The chemical problem at this site on HmoA, a heme-degrading monooxygenase from Actinomycetes, was a mixed one. Its helices and loops place prolines, phenylalanines and small residues beside arginines and glutamate, so a binder had to cover nonpolar surface without stranding charges or backbone groups away from water. All structures and binding outcomes here were computed, not measured in the laboratory.

The target sequence was: MALEIALIDVVAGQEEAFEAAYREARRQLTAAGALSIRMTRGIETPTRFVLLVEWDSVETHEAFRAGEGFPIWRGLIGPHFANAPHVEHFNDVEG

The starting binder was a 113-residue nanobody: QVQLQESGGGLVQAGGSLRLSCAASGNTSGINIMGWYRQAPGKEREFVAAINKVGNTFYADSVKGRFTISRDNAKNTVYLQMNSLKPEDTAVYYCASIDLDYWGQGTQVTVSS

Co-folded model of the target and the binder:
Amino acid sequence: MALEIALIDVVAGQEEAFEAAYREARRQLTAAGALSIRMTRGIETPTRFVLLVEWDSVETHEAFRAGEGFPIWRGLIGPHFANAPHVEHFNDVEG
Amino acid sequence: QVQLQESGGGLVQAGGSLRLSCAASGNTSGINIMGWYRQAPGKEREFVAAINKVGNTFYADSVKGRFTISRDNAKNTVYLQMNSLKPEDTAVYYCASIDLDYWGQGTQVTVSS
């Protein structure tokens, strides 16, 4: 299992529009096999969001990015980006 | 950085055809999926077509069977062949490196009846 973290800065004043776009777009992640999805908004910096998506592997996330759902996902949320998102994957630390 | 340059837009009568081109330059090594979006006045930008680096293509329902996306990897160029054009296809068409979030300046397509 791999946890995707996406740090997304949203254009000031577009935060609510971004959230609405996310609510429409998130089904593309579910359809592509996302095991869990959380979208979070910054408390200290309300224009900053962190998306957390659990995938069964990095390859599953990469397949989403190469597949039919990704253009739809990006077309809905991408207009609100202030800059390119920072995306990384993480393993659980056990104990 | 990636720069995207669209060309091929213009005025065409309904039922006609246009071919759009999008040339990518700069650091293109990370480009995987490229595509086209369009925006009509007063409307939100909508997805049109995309192609990934292995050649798989994806289309919005509104253009399936009429539009064809293709890619020349040697030239870092994607093409959109638009056939059987309708007045509803009138929009500014934007090329995108979708996964890297780079966008062109847009090219106007106007379809008259």

Numbering runs sequentially along each chain and follows no antibody scheme. Each mutant was made from, and compared with, the best design so far, called the baseline.

## Mutant 1: I98→Q + D99→G

Modelled with the target, I98→Q + D99→G was seemingly a far weaker binder. In CDR3, I98 had lain against target F70, P71 and R74, with a backbone hydrogen bond to R74. D99 had touched target F70 and bonded through its backbone to R65. No reliable complex emerged, perhaps because the loop became less hydrophobic and more flexible.

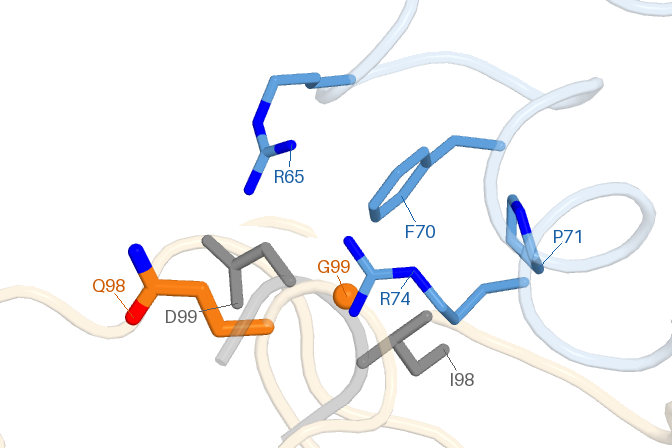
I98→Q + D99→G is overlaid on the baseline pose, with old side chains gray, new ones orange, and target R65, F70, P71 and R74 blue. The close-ups each come from a single predicted structure, whose polar contacts are dashed; the text goes by what most predictions agree on, which may be fewer bonds.

## Mutant 2: F58→H + I98→W

Our calculations indicated that F58→H + I98→W strongly disfavored complex formation. F58 in CDR2 had covered target A66, G67 and E68, but the mutant could not be placed with confidence. Histidine's polarity or tryptophan's bulk could have been responsible.

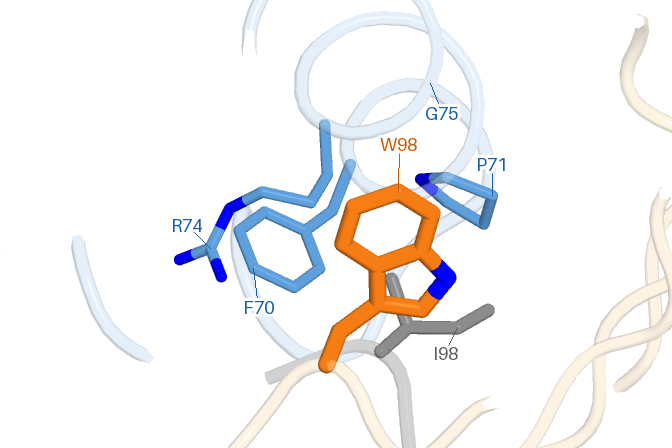
I98→W is overlaid on the baseline pose beside target F70, P71, R74 and G75.

## Mutant 3: I33→W + D99→T + D101→M

With I33→W + D99→T + D101→M, predicted binding went up. In CDR1, W33 kept isoleucine's contacts with target F70 and P71, and also reached A66 and G67, hydrogen-bonding to their backbone. T99 kept the backbone bond to target R65 but left F70. In CDR3, D101 had only grazed target R74 and F81, whereas M101 lay across R74, G78, F81, A84 and P85, a largely nonpolar patch suited to a flexible, uncharged side chain.

The framework shifted too. Y37 moved its hydrogen bond from the backbone of target P71 to that of R74, and its packing from G75 to P79. Binder E44 met target Q14, and binder F47 left target P71. All three mutations entered the baseline, with no way to divide the credit.

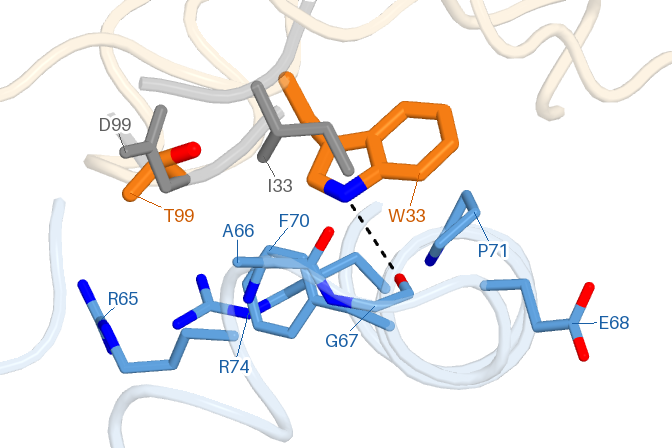
I33→W + D99→T is shown with target R65, A66, G67, F70, P71 and R74.

## Mutant 4: N32→F + W33→Y

N32→F + W33→Y pushed computed binding sharply downward. N32 had only brushed target A66, while W33 had spanned A66, G67, F70 and P71. No dependable pose remained. Tyrosine may not reproduce the indole's shape and bonding geometry, though F32 could also have interfered.

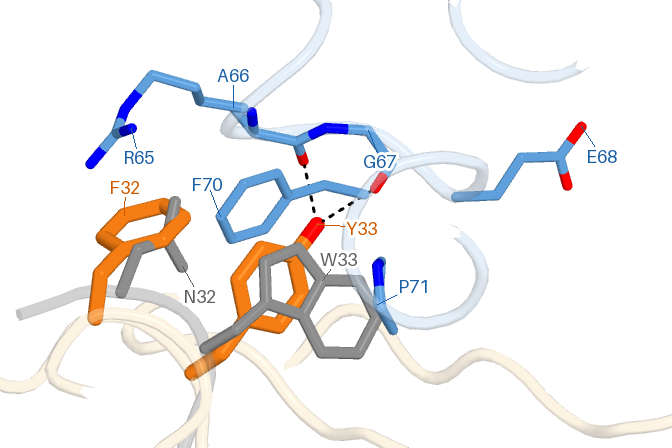
N32→F + W33→Y is shown with target R65 through E68, F70 and P71.

## Mutant 5: F58→D + Y102→I

Put simply, F58→D + Y102→I was predicted to make the nanobody stick far less tightly. F58 by now rested on target P71 and I72, and Y102 in CDR3 on target A84. The mutant's placement was uncertain. A carboxylate facing nonpolar surface was a plausible cost, as was losing the tyrosine ring.

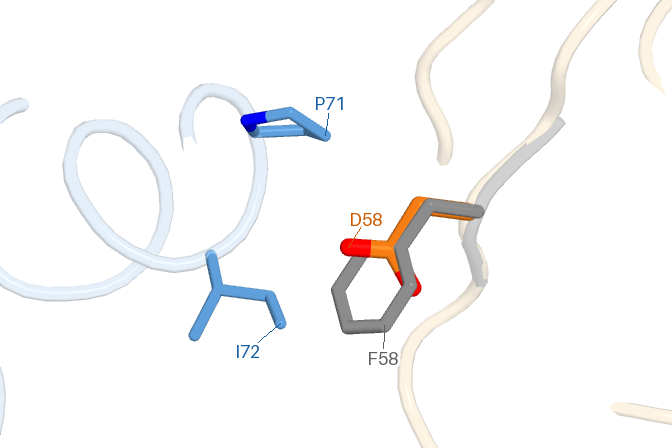
F58→D is overlaid on the baseline pose beside target P71 and I72.

## Mutant 6: T99→I + L100→Y

The T99→I + L100→Y mutant appeared a much weaker binder in the model. T99 had bonded through its backbone to target R65, and its CDR3 neighbor L100 had skimmed target R65, A84 and P85. Isoleucine can offer the same backbone bond, so these contacts did not explain why no convincing complex formed.

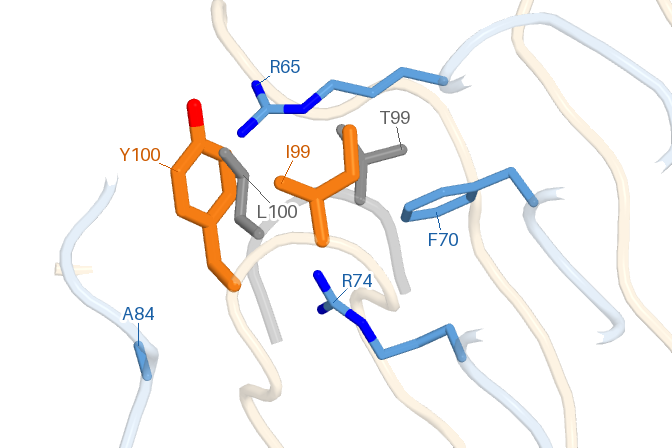
T99→I + L100→Y is shown with target R65, F70, R74 and A84.

## Mutant 7: F58→L + I98→R

The calculations indicated that F58→L + I98→R heavily disfavored association. Leucine removed the ring lying on target P71 and I72, while arginine put a positive charge where I98 had met target F70 and R74. Repulsion from that target arginine was a reasonable suspicion, but there was no trustworthy pose to check.

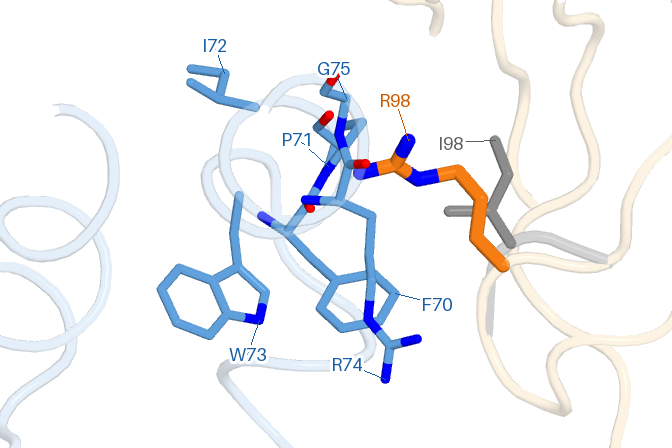
I98→R is overlaid on the baseline pose beside target F70 through G75.

## Mutant 8: L100→V

With L100→V, predicted binding fell steeply. The complex became ill-defined, which leucine's faint contacts with target R65, A84 and P85 did not explain. Valine branches close to the backbone and may have altered the shape of CDR3.

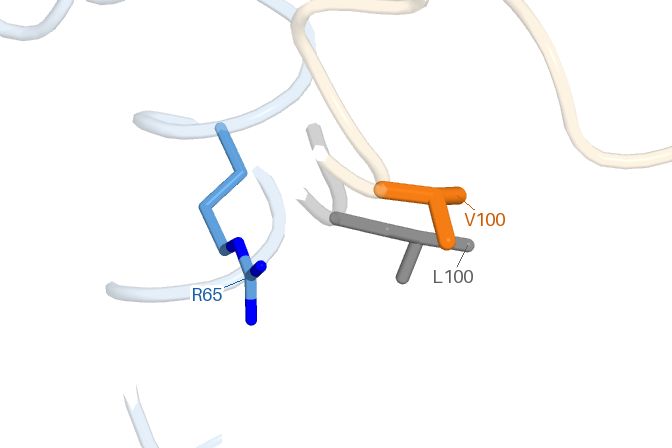
L100→V is shown beside target R65.

## Mutant 9: N32→E + L100→Y

N32→E + L100→Y pushed modelled binding upward. E32 settled against target A66, which asparagine had only brushed, while Y100 stayed as peripheral as leucine. The backbone bond of binder T99 switched from target R65 to R74. Both mutations joined the baseline, their separate effects unknown. Tyrosine's acceptance here cast suspicion on T99→I in mutant 6.

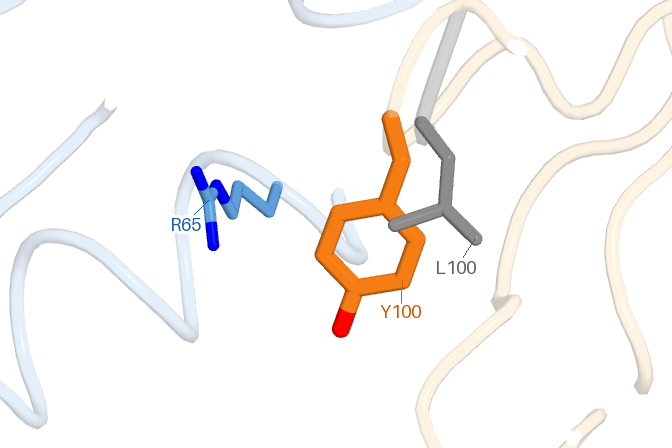
L100→Y is shown beside target R65.

## Mutant 10: T28→I

T28→I left the nanobody predicted to stick about as before. Neither side chain at this CDR1 position made lasting contact with the target, and the baseline kept threonine.

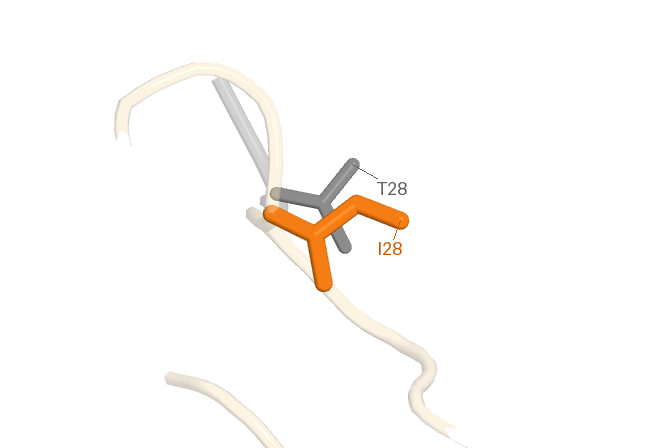
T28→I is shown with no target residue close enough to draw.

## Mutant 11: V54→G

Modelled in the complex, V54→G seemed little different as a binder. This CDR2 position had no steady hold on the target before or after. Binder I98 picked up contact with target F70, but the mutation was not carried forward.

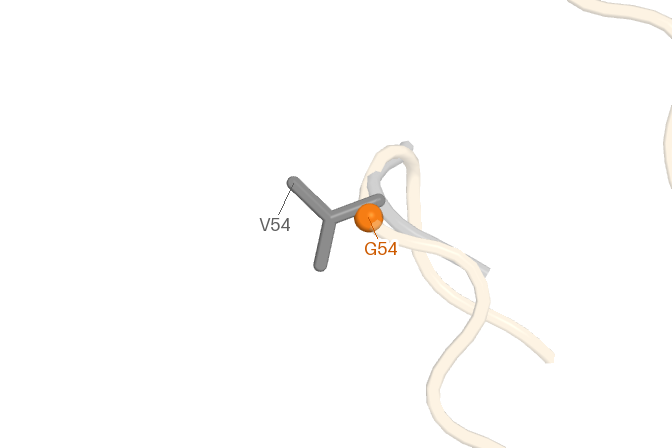
V54→G is shown with no target residue within drawing range.

## Mutant 12: N52→G

Our calculations indicated that N52→G favored complex formation. N52 in CDR2, originally bonded to the backbone of target A66, now scarcely reached it. Glycine made no steady contact itself, but target E68 gained packing from binder W33 and F58 and a hydrogen bond from binder N56. Removing the side chain may have given these neighbors room or flexibility. G52 entered the baseline.

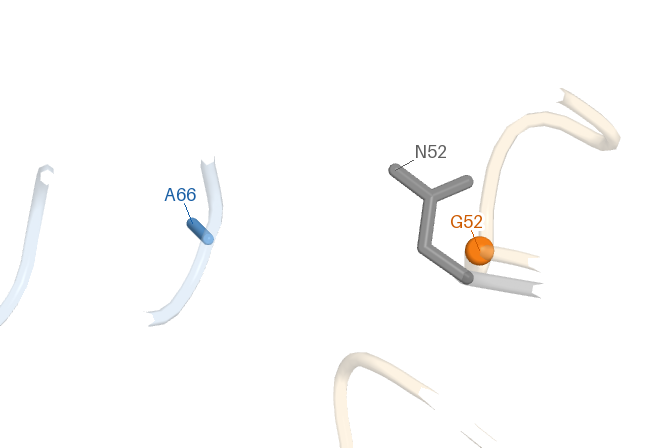
N52→G is shown beside target A66.

## Mutant 13: T28→I + G30→S

With T28→I + G30→S, computed binding rose. The contacts did not explain it: neither CDR1 position engaged the target steadily, before or after. Indeed, W33 lost its bond to target G67 and its contact with E68, and binder F58 left target I72. The earlier neutrality of T28→I hinted at S30 or the combination, and both were carried forward.

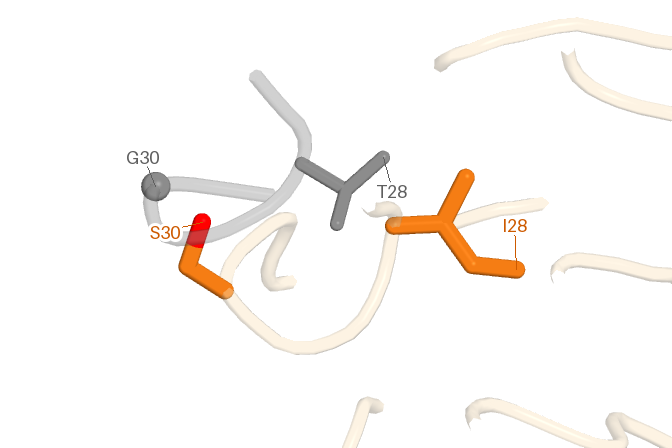
T28→I + G30→S is shown with no target residue near enough to include.

## Mutant 14: T99→E

T99→E drove predicted binding far downward. T99 by now bonded through its backbone to target R65 and R74. Glutamate lay against R65 and F70 but kept only the R74 bond. Elsewhere, N56 lost its bond to target E68, and M101 left target P85. An acid beside arginines looks attractive, yet here it apparently disturbed the wider fit.

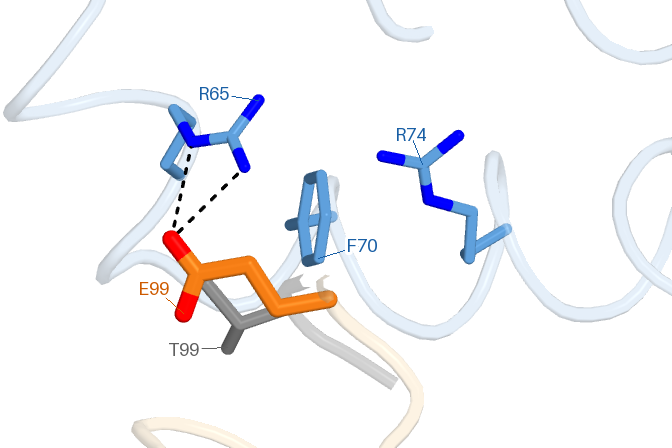
T99→E is shown with target R65, F70 and R74.

## Mutant 15: N56→S

Put simply, N56→S left the expected grip about as tight as before. The shorter serine in CDR2 only grazed target E68, suggesting that asparagine's hydrogen bond to it contributed little. The baseline kept N56.

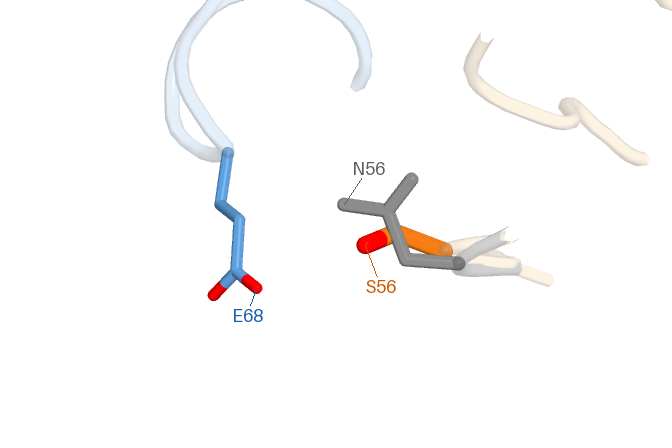
N56→S is shown beside target E68.

## Mutant 16: T99→E + Y100→Q

The modelled T99→E + Y100→Q mutant looked a far weaker binder. E99 again touched target F70 and lost the R65 bond, and of tyrosine's light contacts Q100 retained only target A84. Binder Y37 and N56 lost their bonds to target R74 and E68, and binder R45 left target P79. Glutamine thus offered no evident rescue of T99→E.

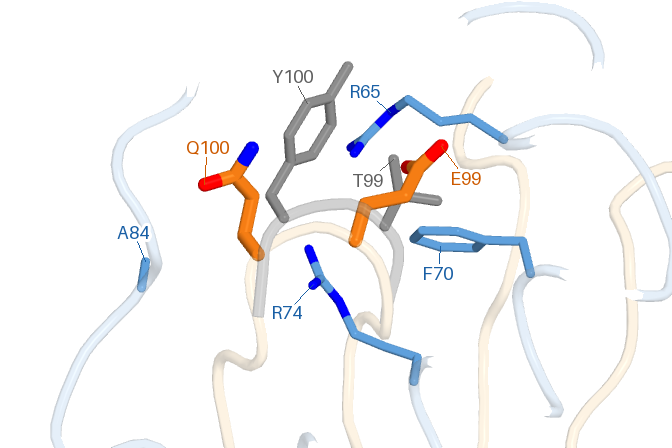
T99→E + Y100→Q is shown with target R65, F70, R74 and A84.

## Mutant 17: W33→F + M101→E

By our calculations, W33→F + M101→E strongly disfavored binding. W33 had covered target F70 and P71 and by now bonded to the backbone of R65, which a phenylalanine side chain cannot do. Glutamate brought charge to methionine's mostly nonpolar patch. Either could explain the lack of a credible pose.

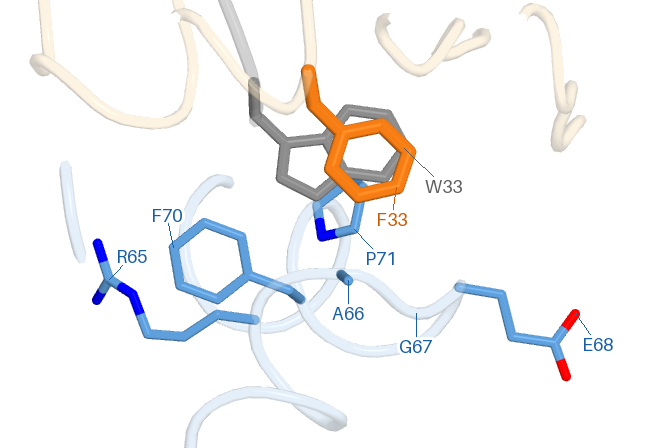
W33→F is shown with target R65 through E68, F70 and P71.

## What the predictions favored

The best design carried T28→I + G30→S + N32→E + I33→W + N52→G + D99→T + L100→Y + D101→M. Its interface was confidently modelled, and it was predicted to bind far better than the start.

Its sequence was: QVQLQESGGGLVQAGGSLRLSCAASGNISSIEWMGWYRQAPGKEREFVAAIGKVGNTFYADSVKGRFTISRDNAKNTVYLQMNSLKPEDTAVYYCASITYMYWGQGTQVTVSS

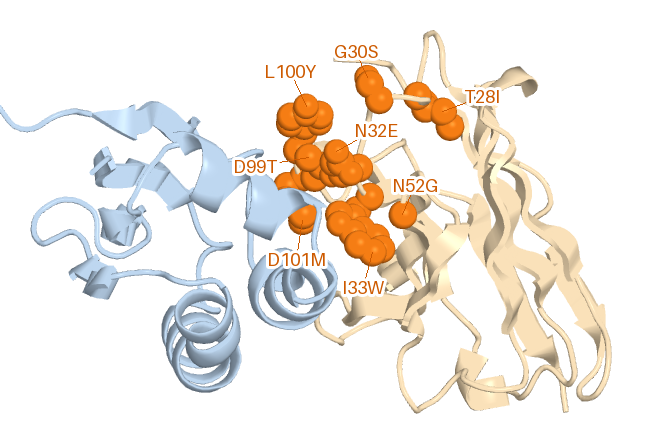
The final complex is shown with the target pale blue, the binder pale orange, and side chains changed from the start as orange spheres.

The predictions favored nonpolar coverage secured by backbone hydrogen bonds. On the binder, that meant tryptophan at 33 over target F70 and P71, phenylalanine at 58 against target E68 and P71, isoleucine at 98 against target R74, and methionine at 101 on the patch around target F81. Small, neutral threonine at 99 suited backbone bonding to target R65 and R74. Framework Y37, E44, R45 and F47 extended the interface, while glycine was preferred to asparagine at 52.

The clearest things to avoid were glutamate at 99 and valine at 100, where leucine or tyrosine was accommodated. Smaller rings at 33, charge at 58 or 101, and polar or bulky replacements at 98 also looked unfavorable, though each was seen only alongside another mutation.